The target is a bacterial HPt domain-containing protein.

Target sequence: MQPLLKKETIDTIRVLAGGNEHVIEELFQSFLKESKELLLDIRQAVDTEDWQKLQFDVHTLKGLCGTIGASALFEVCKILNDDLKQSNLSSADELTNEAQRIYEDLVVFIAKNYKVYYEA

Starting nanobody (VHH), numbered sequentially along the chain: EVQLVESGGGLVQPGGSLRLSCAASGFTFSSSDMSWVRQAPGKGLEWIGRIESSGSTYYNPSLKSLVTISRDNSKNTLYLQMNSLRAEDTATYYCAKISIGRGDRSSGGGFGPYWGQGTTVTVSS

Here is the predicted structure of the unmutated complex.
């Protein structure tokens, strides 16, 4: 099971920021905002069967997750991205729902563990 | 893609000086804040300082008398000048950036940290 967020990555970021917690807050706010926007677009692409848009958006979200260490969301995006590359659409709705659930868990996790509160 | 390559490390005697360089590519260097950190053998990462895109600098208070961070935006290069080096300054030195939004990302980049492979400084008599 992949973690919601890799602690070691966030700890490294804190060191690189010189302990400046405003950098951490800005990083999380920006990441959660962009990820939410992509997930809304992904849901719409699935619902309207816009598979090219879906592939582009899933690939983009996967990239955002990779460097911040959002491993659980990254893994779901990777599976969906790989399926789309093989023209396998059978799990797209299920995986999109799972990605949304993981995102919601990540918002709660970040609030609880880092005191950063994101509102849509 | 974001690449950061440190250079200029080596063996230096106590009391000596050394300038490290960091060649940056794959992002808009002139609009990015940059950091230097180091890791002594067997120790954790230690923050040295930050230089903002404006040129404003911030330093770890314990090191501020020994170090100066500068940048040359025309060469996409970050510098760390170190003076009066001591054995305790022996470490691998890294330049780093944190991508925290669309305004400071290269095209298609993620969120989070980037740093190079580092350059090793040994202060020994």
């Amino acid at each position: 099971m992949q973690p919601l967020l890799k602690k070691e990555t966030i700890d490294t970021i804190r060191v690189l920021a010189g302990g400046n917690e405003h950098v951490i807050e800005e990083l999380f706010q920006s990441f959660l905002k962009e990820s939410k926007e992509l997930l809304l677009d992904i849901r719409q692409a699935v619902d309207t069967e816009d598979w090219q848009k879906l592939q582009f958006d899933v690939h983009t979200l996967k990239g955002l997750c990779g460097t911040i260490g959002a491993s659980a969301l990254f893994e779901v995006c990777k599976i969906l991205n790989d399926d789309l590359k093989q023209s396998n659409l059978s799990s797209a709705d299920e995986l999109t729902n799972e990605a949304q659930r993981i995102y919601e868990d990540l918002v709660v996790f970040i609030a609880k563990n880092y005191k950063v509160y994101y509102e849509a | 893609e974001v690449q950061l390559v440190e250079s200029g490390g080596g063996l230096v005697q106590p009391g000596g000086s050394l300038r490290l360089s960091c060649a940056a590519s794959g992002f808009t260097f002139s609009s990015s804040d940059m950091s230097w950190v180091r890791q002594a053998p067997g120790k954790g990462l230690e923050w040295i300082g930050r230089i903002e895109s404006s040129g404003s600098t911030y330093y770890n208070p314990s090191l501020k008398s020994l170090v100066t961070i500068s940048r040359d935006n025309s060469k996409n290069t970050l510098y760390l000048q170190m003076n009066s080096l001591r054995a305790e300054d022996t470490a691998t030195y890294y330049c780093a950036k944190i991508s925290i939004g669309r305004g400071d990302r290269s095209s298609g980049g993620g969120f989070g940290p980037y740093w190079g492979q580092g350059t090793t400084v040994t202060v020994s008599s």

Every structure and every effect on binding described here was computed, not measured in an experiment.

## Variant 1: D104E

D104, in the binder's CDR3 loop, had no consistent contact with the target. D104E lengthened its side chain by one carbon and kept the negative charge.

The variant ranked about the same as the starting design, which remained the baseline. E104 found no steady partner either, which probably explains the indifference. Elsewhere, binder R102 stopped packing against target E34, and binder F111 against target I68, at no evident cost.

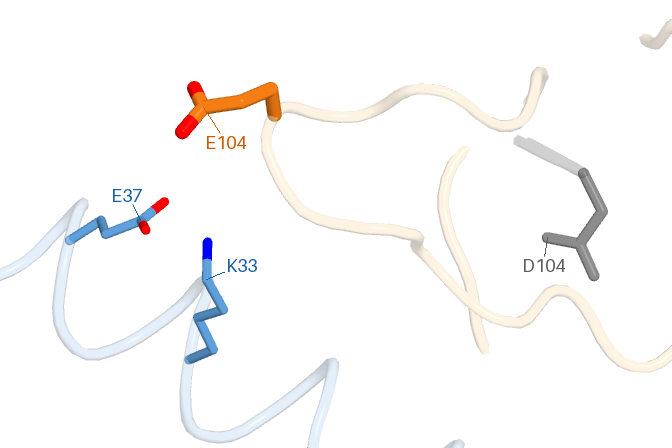
D104E near target K33 and E37, with the old binder laid onto the new pose, the old side chain in gray, the new one in orange and target residues in blue. Throughout, dashed lines are the polar contacts of just the one model drawn; the text counts only contacts that most of the models share.

## Variant 2: R102Y

R102 in CDR3 lay against target E34 and formed salt bridges with both E34 and E37. R102Y replaced its positive charge with a neutral aromatic ring.

Predicted affinity was essentially unchanged, and arginine stayed. The tyrosine still rested on E34, but the salt bridges were gone, as was a backbone hydrogen bond between binder I100 and target S30. Those salt bridges may have been worth little, as is common when water competes for the charges.

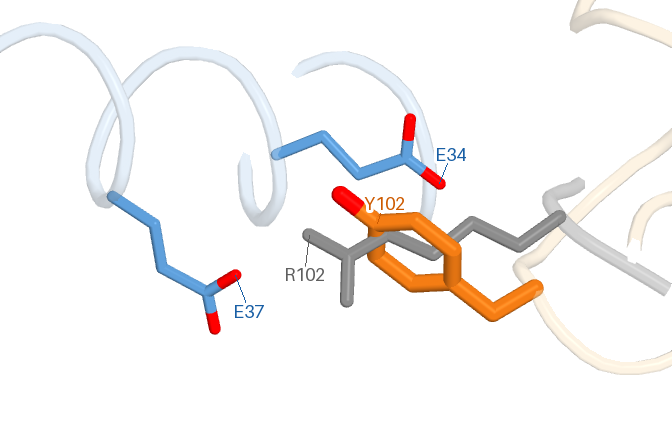
R102Y beside target E34 and E37.

## Variant 3: R102N

R102N put a short, neutral amide in place of the same arginine that paired with target E34 and E37.

This variant also ranked level with the baseline and was not kept. N102 only grazed E34, and binder R105 lost its own salt bridge to that glutamate. Giving up all these charge pairs without a penalty suggests that other contacts were holding the interface together.

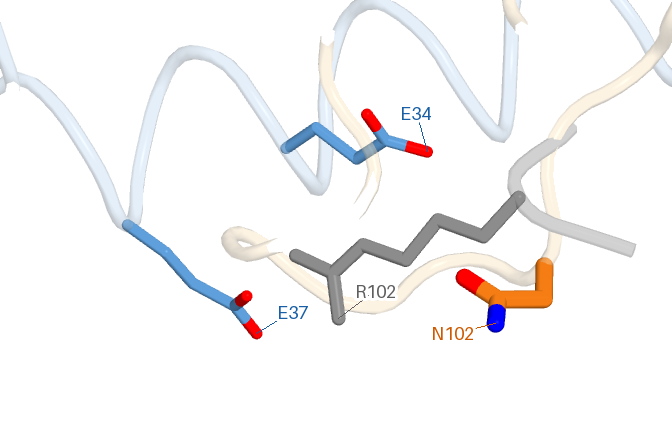
R102N with target E34 and E37.

## Variant 4: I98L + R105L

Two CDR3 residues became leucine. I98 had sat against the hydrophobic target residues I13, L16 and A17, while R105 had formed a salt bridge with target E34.

The pair gave a predicted loss and was dropped. No reliable pose emerged, so there were no new contacts to interpret. The R105 salt bridge had already disappeared harmlessly in variant 3, which casts some suspicion on I98L, but this variant could not separate the two substitutions.

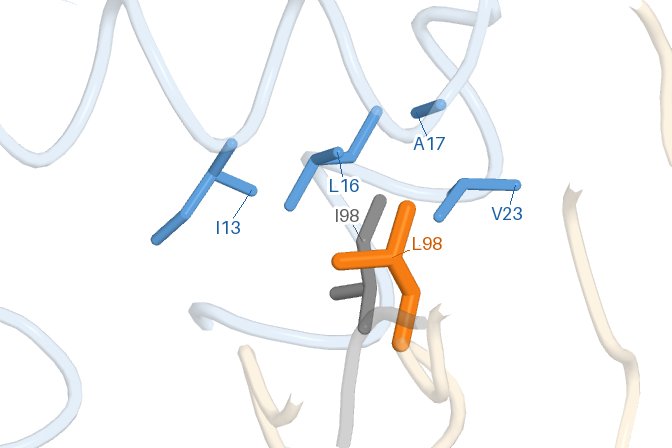
The I98L substitution among target I13, L16, A17 and V23.

## Variant 5: G112K

G112 in CDR3 lightly brushed target I13, L27 and T67. G112K introduced a long, charged side chain where there had been none.

The variant ranked far worse and could not be placed on the target with confidence, so glycine stayed. There may be little room for a side chain so close to this largely nonpolar surface, especially a charged one. Glycine also allows backbone angles that other residues resist, and the loop may depend on them.

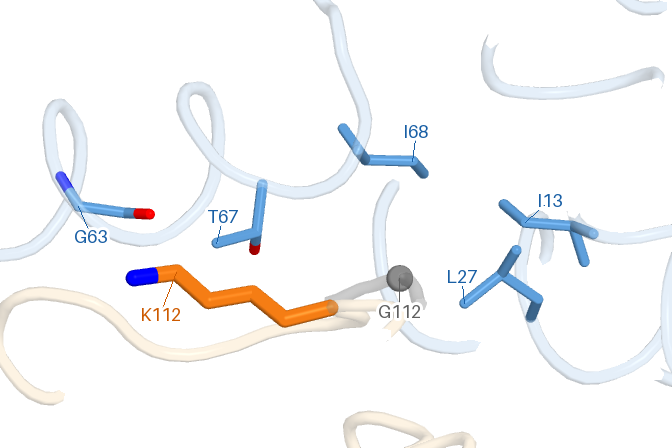
G112K laid onto the earlier design's pose, with target I13, L27, G63, T67 and I68.

## Variant 6: I100W

I100 in CDR3 contacted target E26 and L27 and made a backbone hydrogen bond to S30. I100W exchanged it for the largest aromatic side chain.

Predicted affinity decreased, leaving the baseline as it was. W100 kept the E26 and L27 contacts and reached target V23, but the hydrogen bond was lost. That bond had also gone in variant 2 without harm, so an awkward fit of the bulky double ring is perhaps the better explanation.

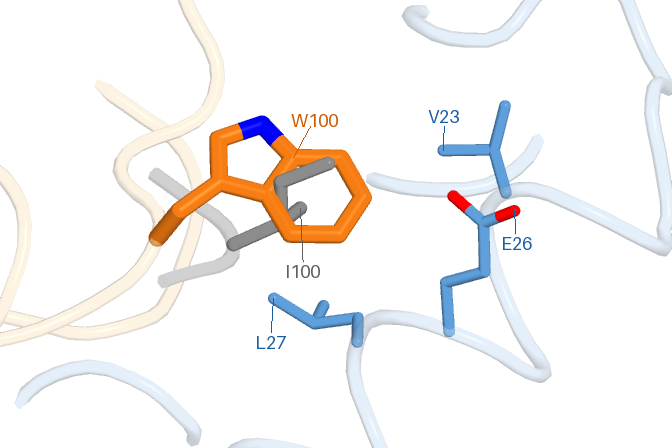
I100W against target V23, E26 and L27.

## Variant 7: E52D + R102K

Both substitutions preserved charge. E52 in CDR2 had no lasting contact with the target, whereas R102 lay on target E34 and formed salt bridges with E34 and E37.

Together they produced a predicted gain and became the new baseline. The contacts do not explain why: D52 still had no steady partner, K102 only skimmed E34, and the salt bridges from binder positions 102 and 105 were gone. Neither substitution can be given the credit alone.

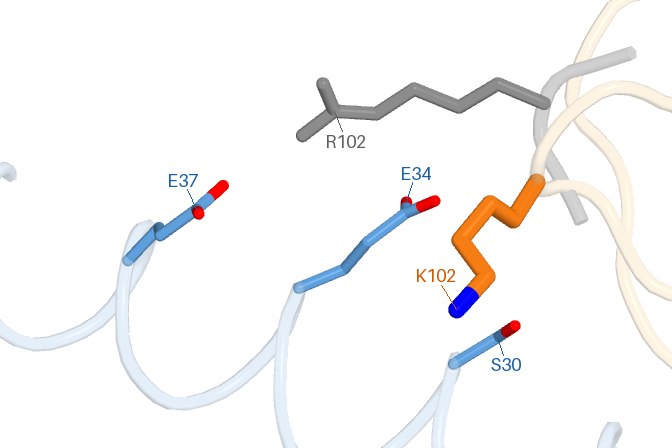
The R102K substitution near target S30, E34 and E37.

## Variant 8: F111M

In the new baseline, F111 of CDR3 nestled among target L27, S30, F31, L64 and T67. F111M traded its ring for a flexible but still hydrophobic chain.

The ranking hardly moved, and phenylalanine was retained. Surprisingly, M111 held no consistent contact with the target, so the modelled contacts do not account for this tolerance.

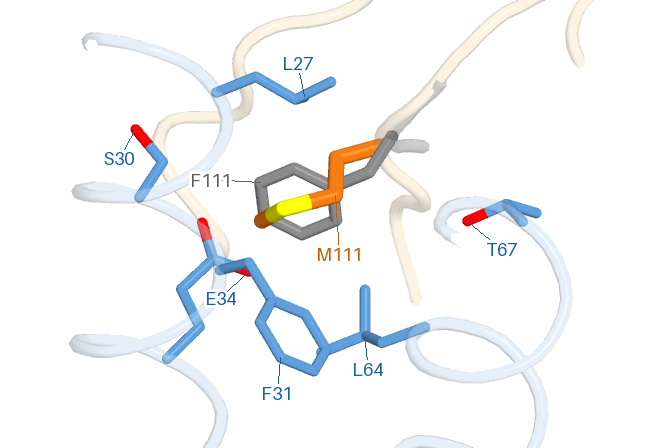
F111M with target L27, S30, F31, E34, L64 and T67.

## Variant 9: F111L

F111L placed a branched aliphatic side chain at the same site, where the ring had touched target L27, S30, F31, L64 and T67.

There was no clear predicted gain or loss, so the baseline stood. L111 packed against target S30, F31, E34 and L64 and made a backbone hydrogen bond to T67, while binder R105 regained its salt bridge with E34. Taken with the methionine result, this suggests that a sizeable hydrophobic residue can serve here without being aromatic.

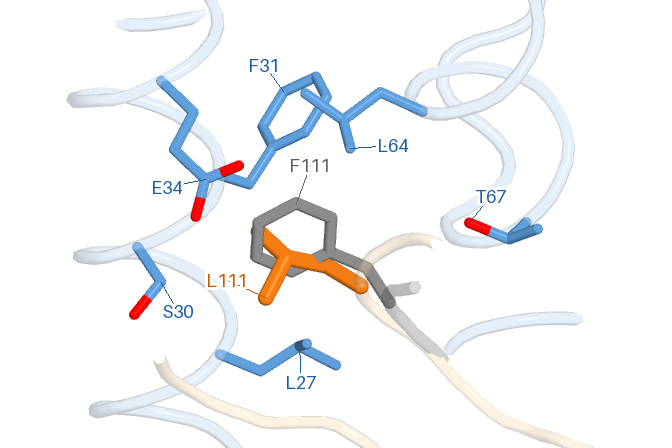
F111L among target L27, S30, F31, E34, L64 and T67.

## Variant 10: I98L

I98 touched target I13, L16, A17 and V23 in the baseline. I98L, now made alone, kept the side chain's size and hydrophobicity but moved its branch one carbon away from the backbone.

The result was a poorer predicted binder, and it was not carried forward. L98 retained only I13 and A17, and binder S35 lost its hydrogen bond to the backbone of target L16. A new contact between binder I100 and target V23 did not compensate, nor did the salt bridge from binder R105 to target E34. This patch appears sensitive to shape as well as hydrophobicity.

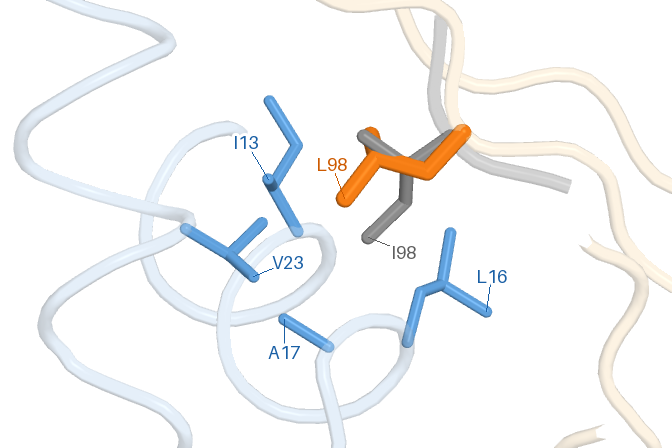
I98L facing target I13, L16, A17 and V23.

## Variant 11: I98L + G101T

Here I98L was combined with a threonine at a nearby CDR3 position. G101 had no stable target contact, while I98 lay against target I13, L16, A17 and V23.

The combination ranked worse and was set aside. L98 touched L16 and A17 this time, and T101 did not engage the target. Binder K102 gained packing with target E34, and binder R105 a salt bridge to it. Leucine again covered less of the patch than isoleucine, a plausible cause of the loss, although the effect of G101T itself was not isolated.

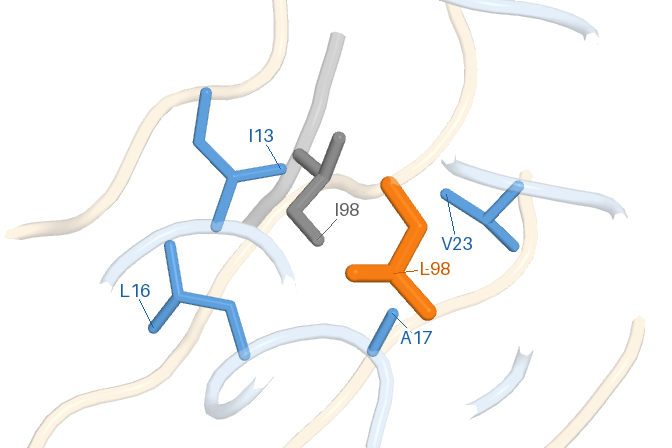
The I98L half of the pair, with target I13, L16, A17 and V23.

## Variant 12: K102Q + G112A

K102 made only glancing contact with target E34, as did G112 with target L27 and T67. K102Q removed a positive charge, and G112A added a single methyl group.

Predicted affinity decreased sharply, no trustworthy pose was found, and neither substitution was kept. The resemblance to G112K suggests that even a small side chain at 112 may disturb the loop, but K102Q could have contributed too.

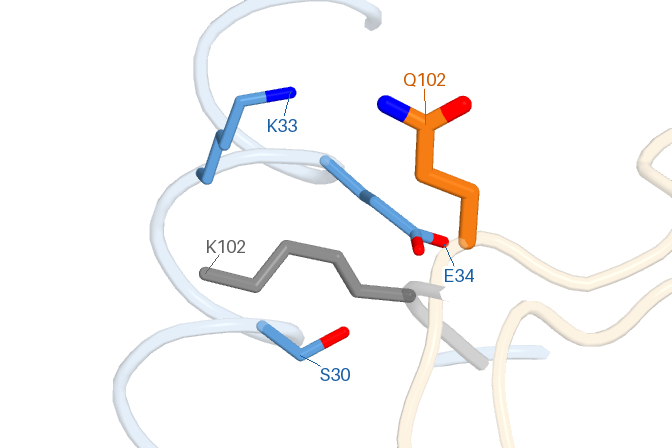
The K102Q substitution near target S30, K33 and E34.

## Variant 13: G112P

G112P replaced the flexible glycine, just within reach of target L27 and T67, with proline, whose ring restrains the backbone.

It brought a predicted loss, and the baseline kept its glycine. P112 did settle against L27, and binder R105 paired with target E34. However, binder I98 lost contact with target I13, and binder I100 with target E26. Accommodating proline probably shifted the rest of the loop, consistent with a need for glycine's small size or backbone freedom.

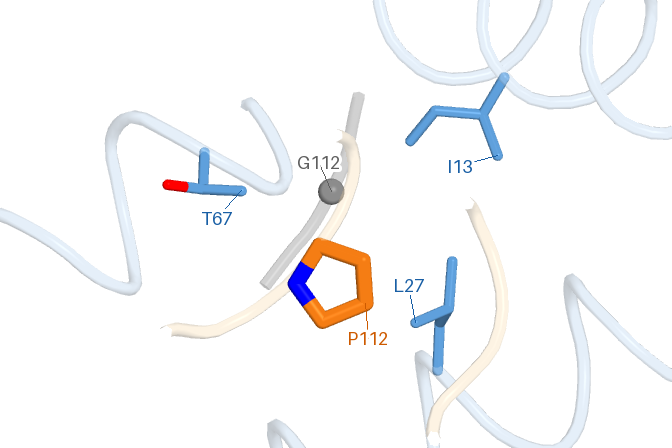
G112P beside target I13, L27 and T67.

## Variant 14: K102T

K102 sat at the edge of contact with target E34. K102T made the side chain short, neutral and branched next to the backbone.

The variant ranked worse, so lysine stayed. T102 had no steady contact with the target. Charge alone is an unlikely explanation, since neutral tyrosine and asparagine had matched arginine in the starting design. Lysine's reach may have helped, or threonine's branching may have suited the loop poorly.

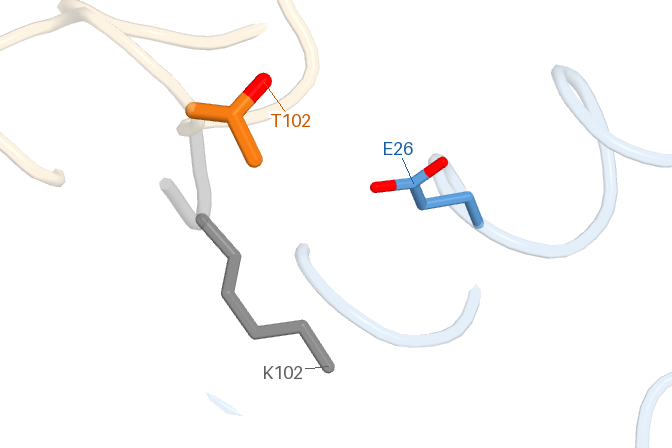
K102T with target E26, the old binder laid onto the new pose.

## Variant 15: I100F

In the baseline, I100 rested on target E26 and L27. I100F introduced a single flat aromatic ring.

Predicted affinity increased, and I100F joined the baseline. F100 kept both contacts, extended to target V23 and made a backbone hydrogen bond to S30. Binder K102 gained a backbone hydrogen bond to target E34, and the framework's L45 reached target L16, though binder I98 let go of target I13.

Tryptophan had also reached V23, so that contact alone cannot explain the gain. The smaller ring probably covered the same surface while letting the loop's backbone sit more comfortably against the target.

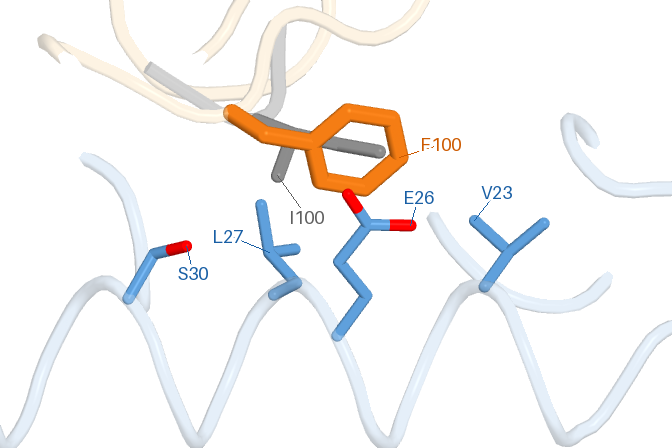
I100F with target V23, E26, L27 and S30.

## Variant 16: A96L

A96, at the base of CDR3, scarcely reached target L16. A96L extended its methyl group into a larger hydrophobic side chain.

This was a better predicted binder and became the baseline. L96 packed directly against L16. Binder I98 gave up L16 and picked up target L27, while binder L45 lost its contact with target V15. Leucine likely filled space beside L16 that alanine had left open, burying more nonpolar surface.

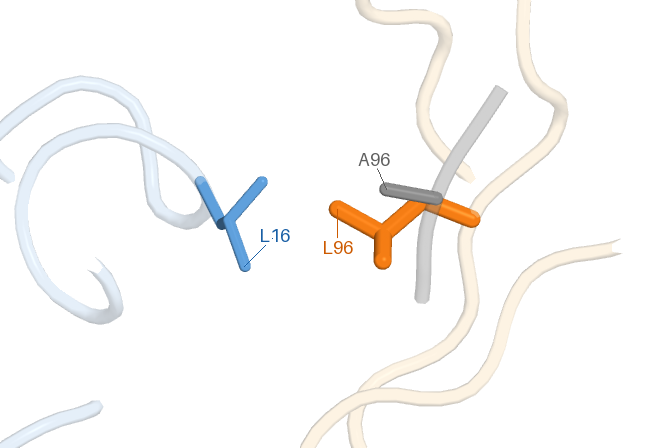
A96L next to target L16.

## Variant 17: F111N

F111 now lay among target L27, S30, F31, L64, T67 and I68. F111N replaced the ring with a small polar amide.

The predicted loss was large, and the substitution was rejected. The pose was too uncertain to show new contacts. Since methionine and leucine had been tolerated in an earlier baseline, the likely problem was the loss of hydrophobic bulk. An amide is costly to remove from water and would find few partners on this mostly nonpolar patch.

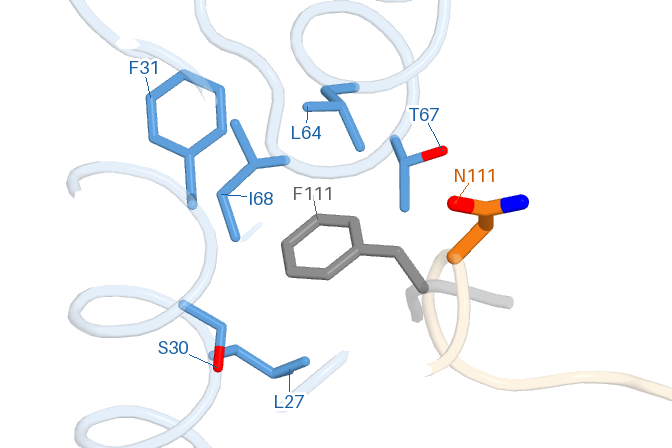
F111N laid onto the earlier design's pose, with target L27, S30, F31, L64, T67 and I68.

## What the predictions favor

The best design was variant 16, which carried E52D + A96L + I100F + R102K. It ranked far better than the starting nanobody, and its interface was predicted with confidence.

Final sequence: EVQLVESGGGLVQPGGSLRLSCAASGFTFSSSDMSWVRQAPGKGLEWIGRIDSSGSTYYNPSLKSLVTISRDNSKNTLYLQMNSLRAEDTATYYCLKISFGKGDRSSGGGFGPYWGQGTTVTVSS

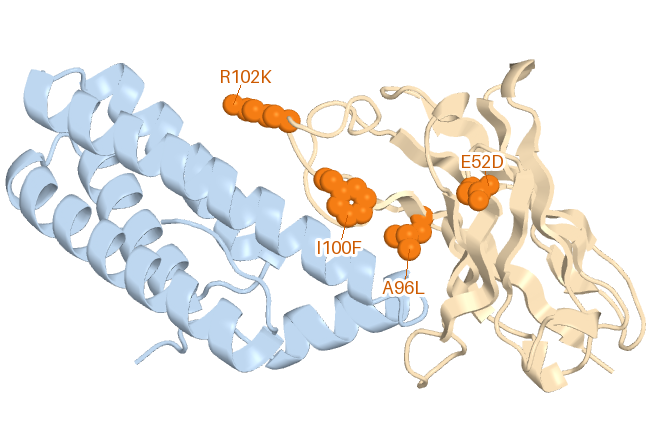
The whole final complex, with the target in pale blue, the binder in pale orange and the side chains that differ from the start as orange spheres.

The predictions favor well-fitted hydrophobic side chains against this target's helices. One focus is target L16, which ended up surrounded by binder V37, L96, P113 and W115, with binder W47 on the neighboring A17 and G18. Leucine is preferred to alanine at 96, while the other residues in this group were not varied.

The second focus runs from target V23 and L27 to F31, L64 and I68, and is covered by binder positions 98, 100 and 111. The favored choices are isoleucine at 98, phenylalanine at 100 and a substantial hydrophobic residue at 111, where phenylalanine, leucine and methionine ranked alike. Glycine is favored next door at 112. Near target E34, lysine at 102 is the best-supported choice, although its predicted gain came together with E52D, and salt bridges to E34 and E37 appear dispensable.

The predictions argue against a small polar residue at 111, replacing G112, leucine at 98, tryptophan at 100 and threonine at 102. Even among hydrophobic residues, a shifted branch or an extra ring can separate a favored side chain from one that lowers predicted affinity.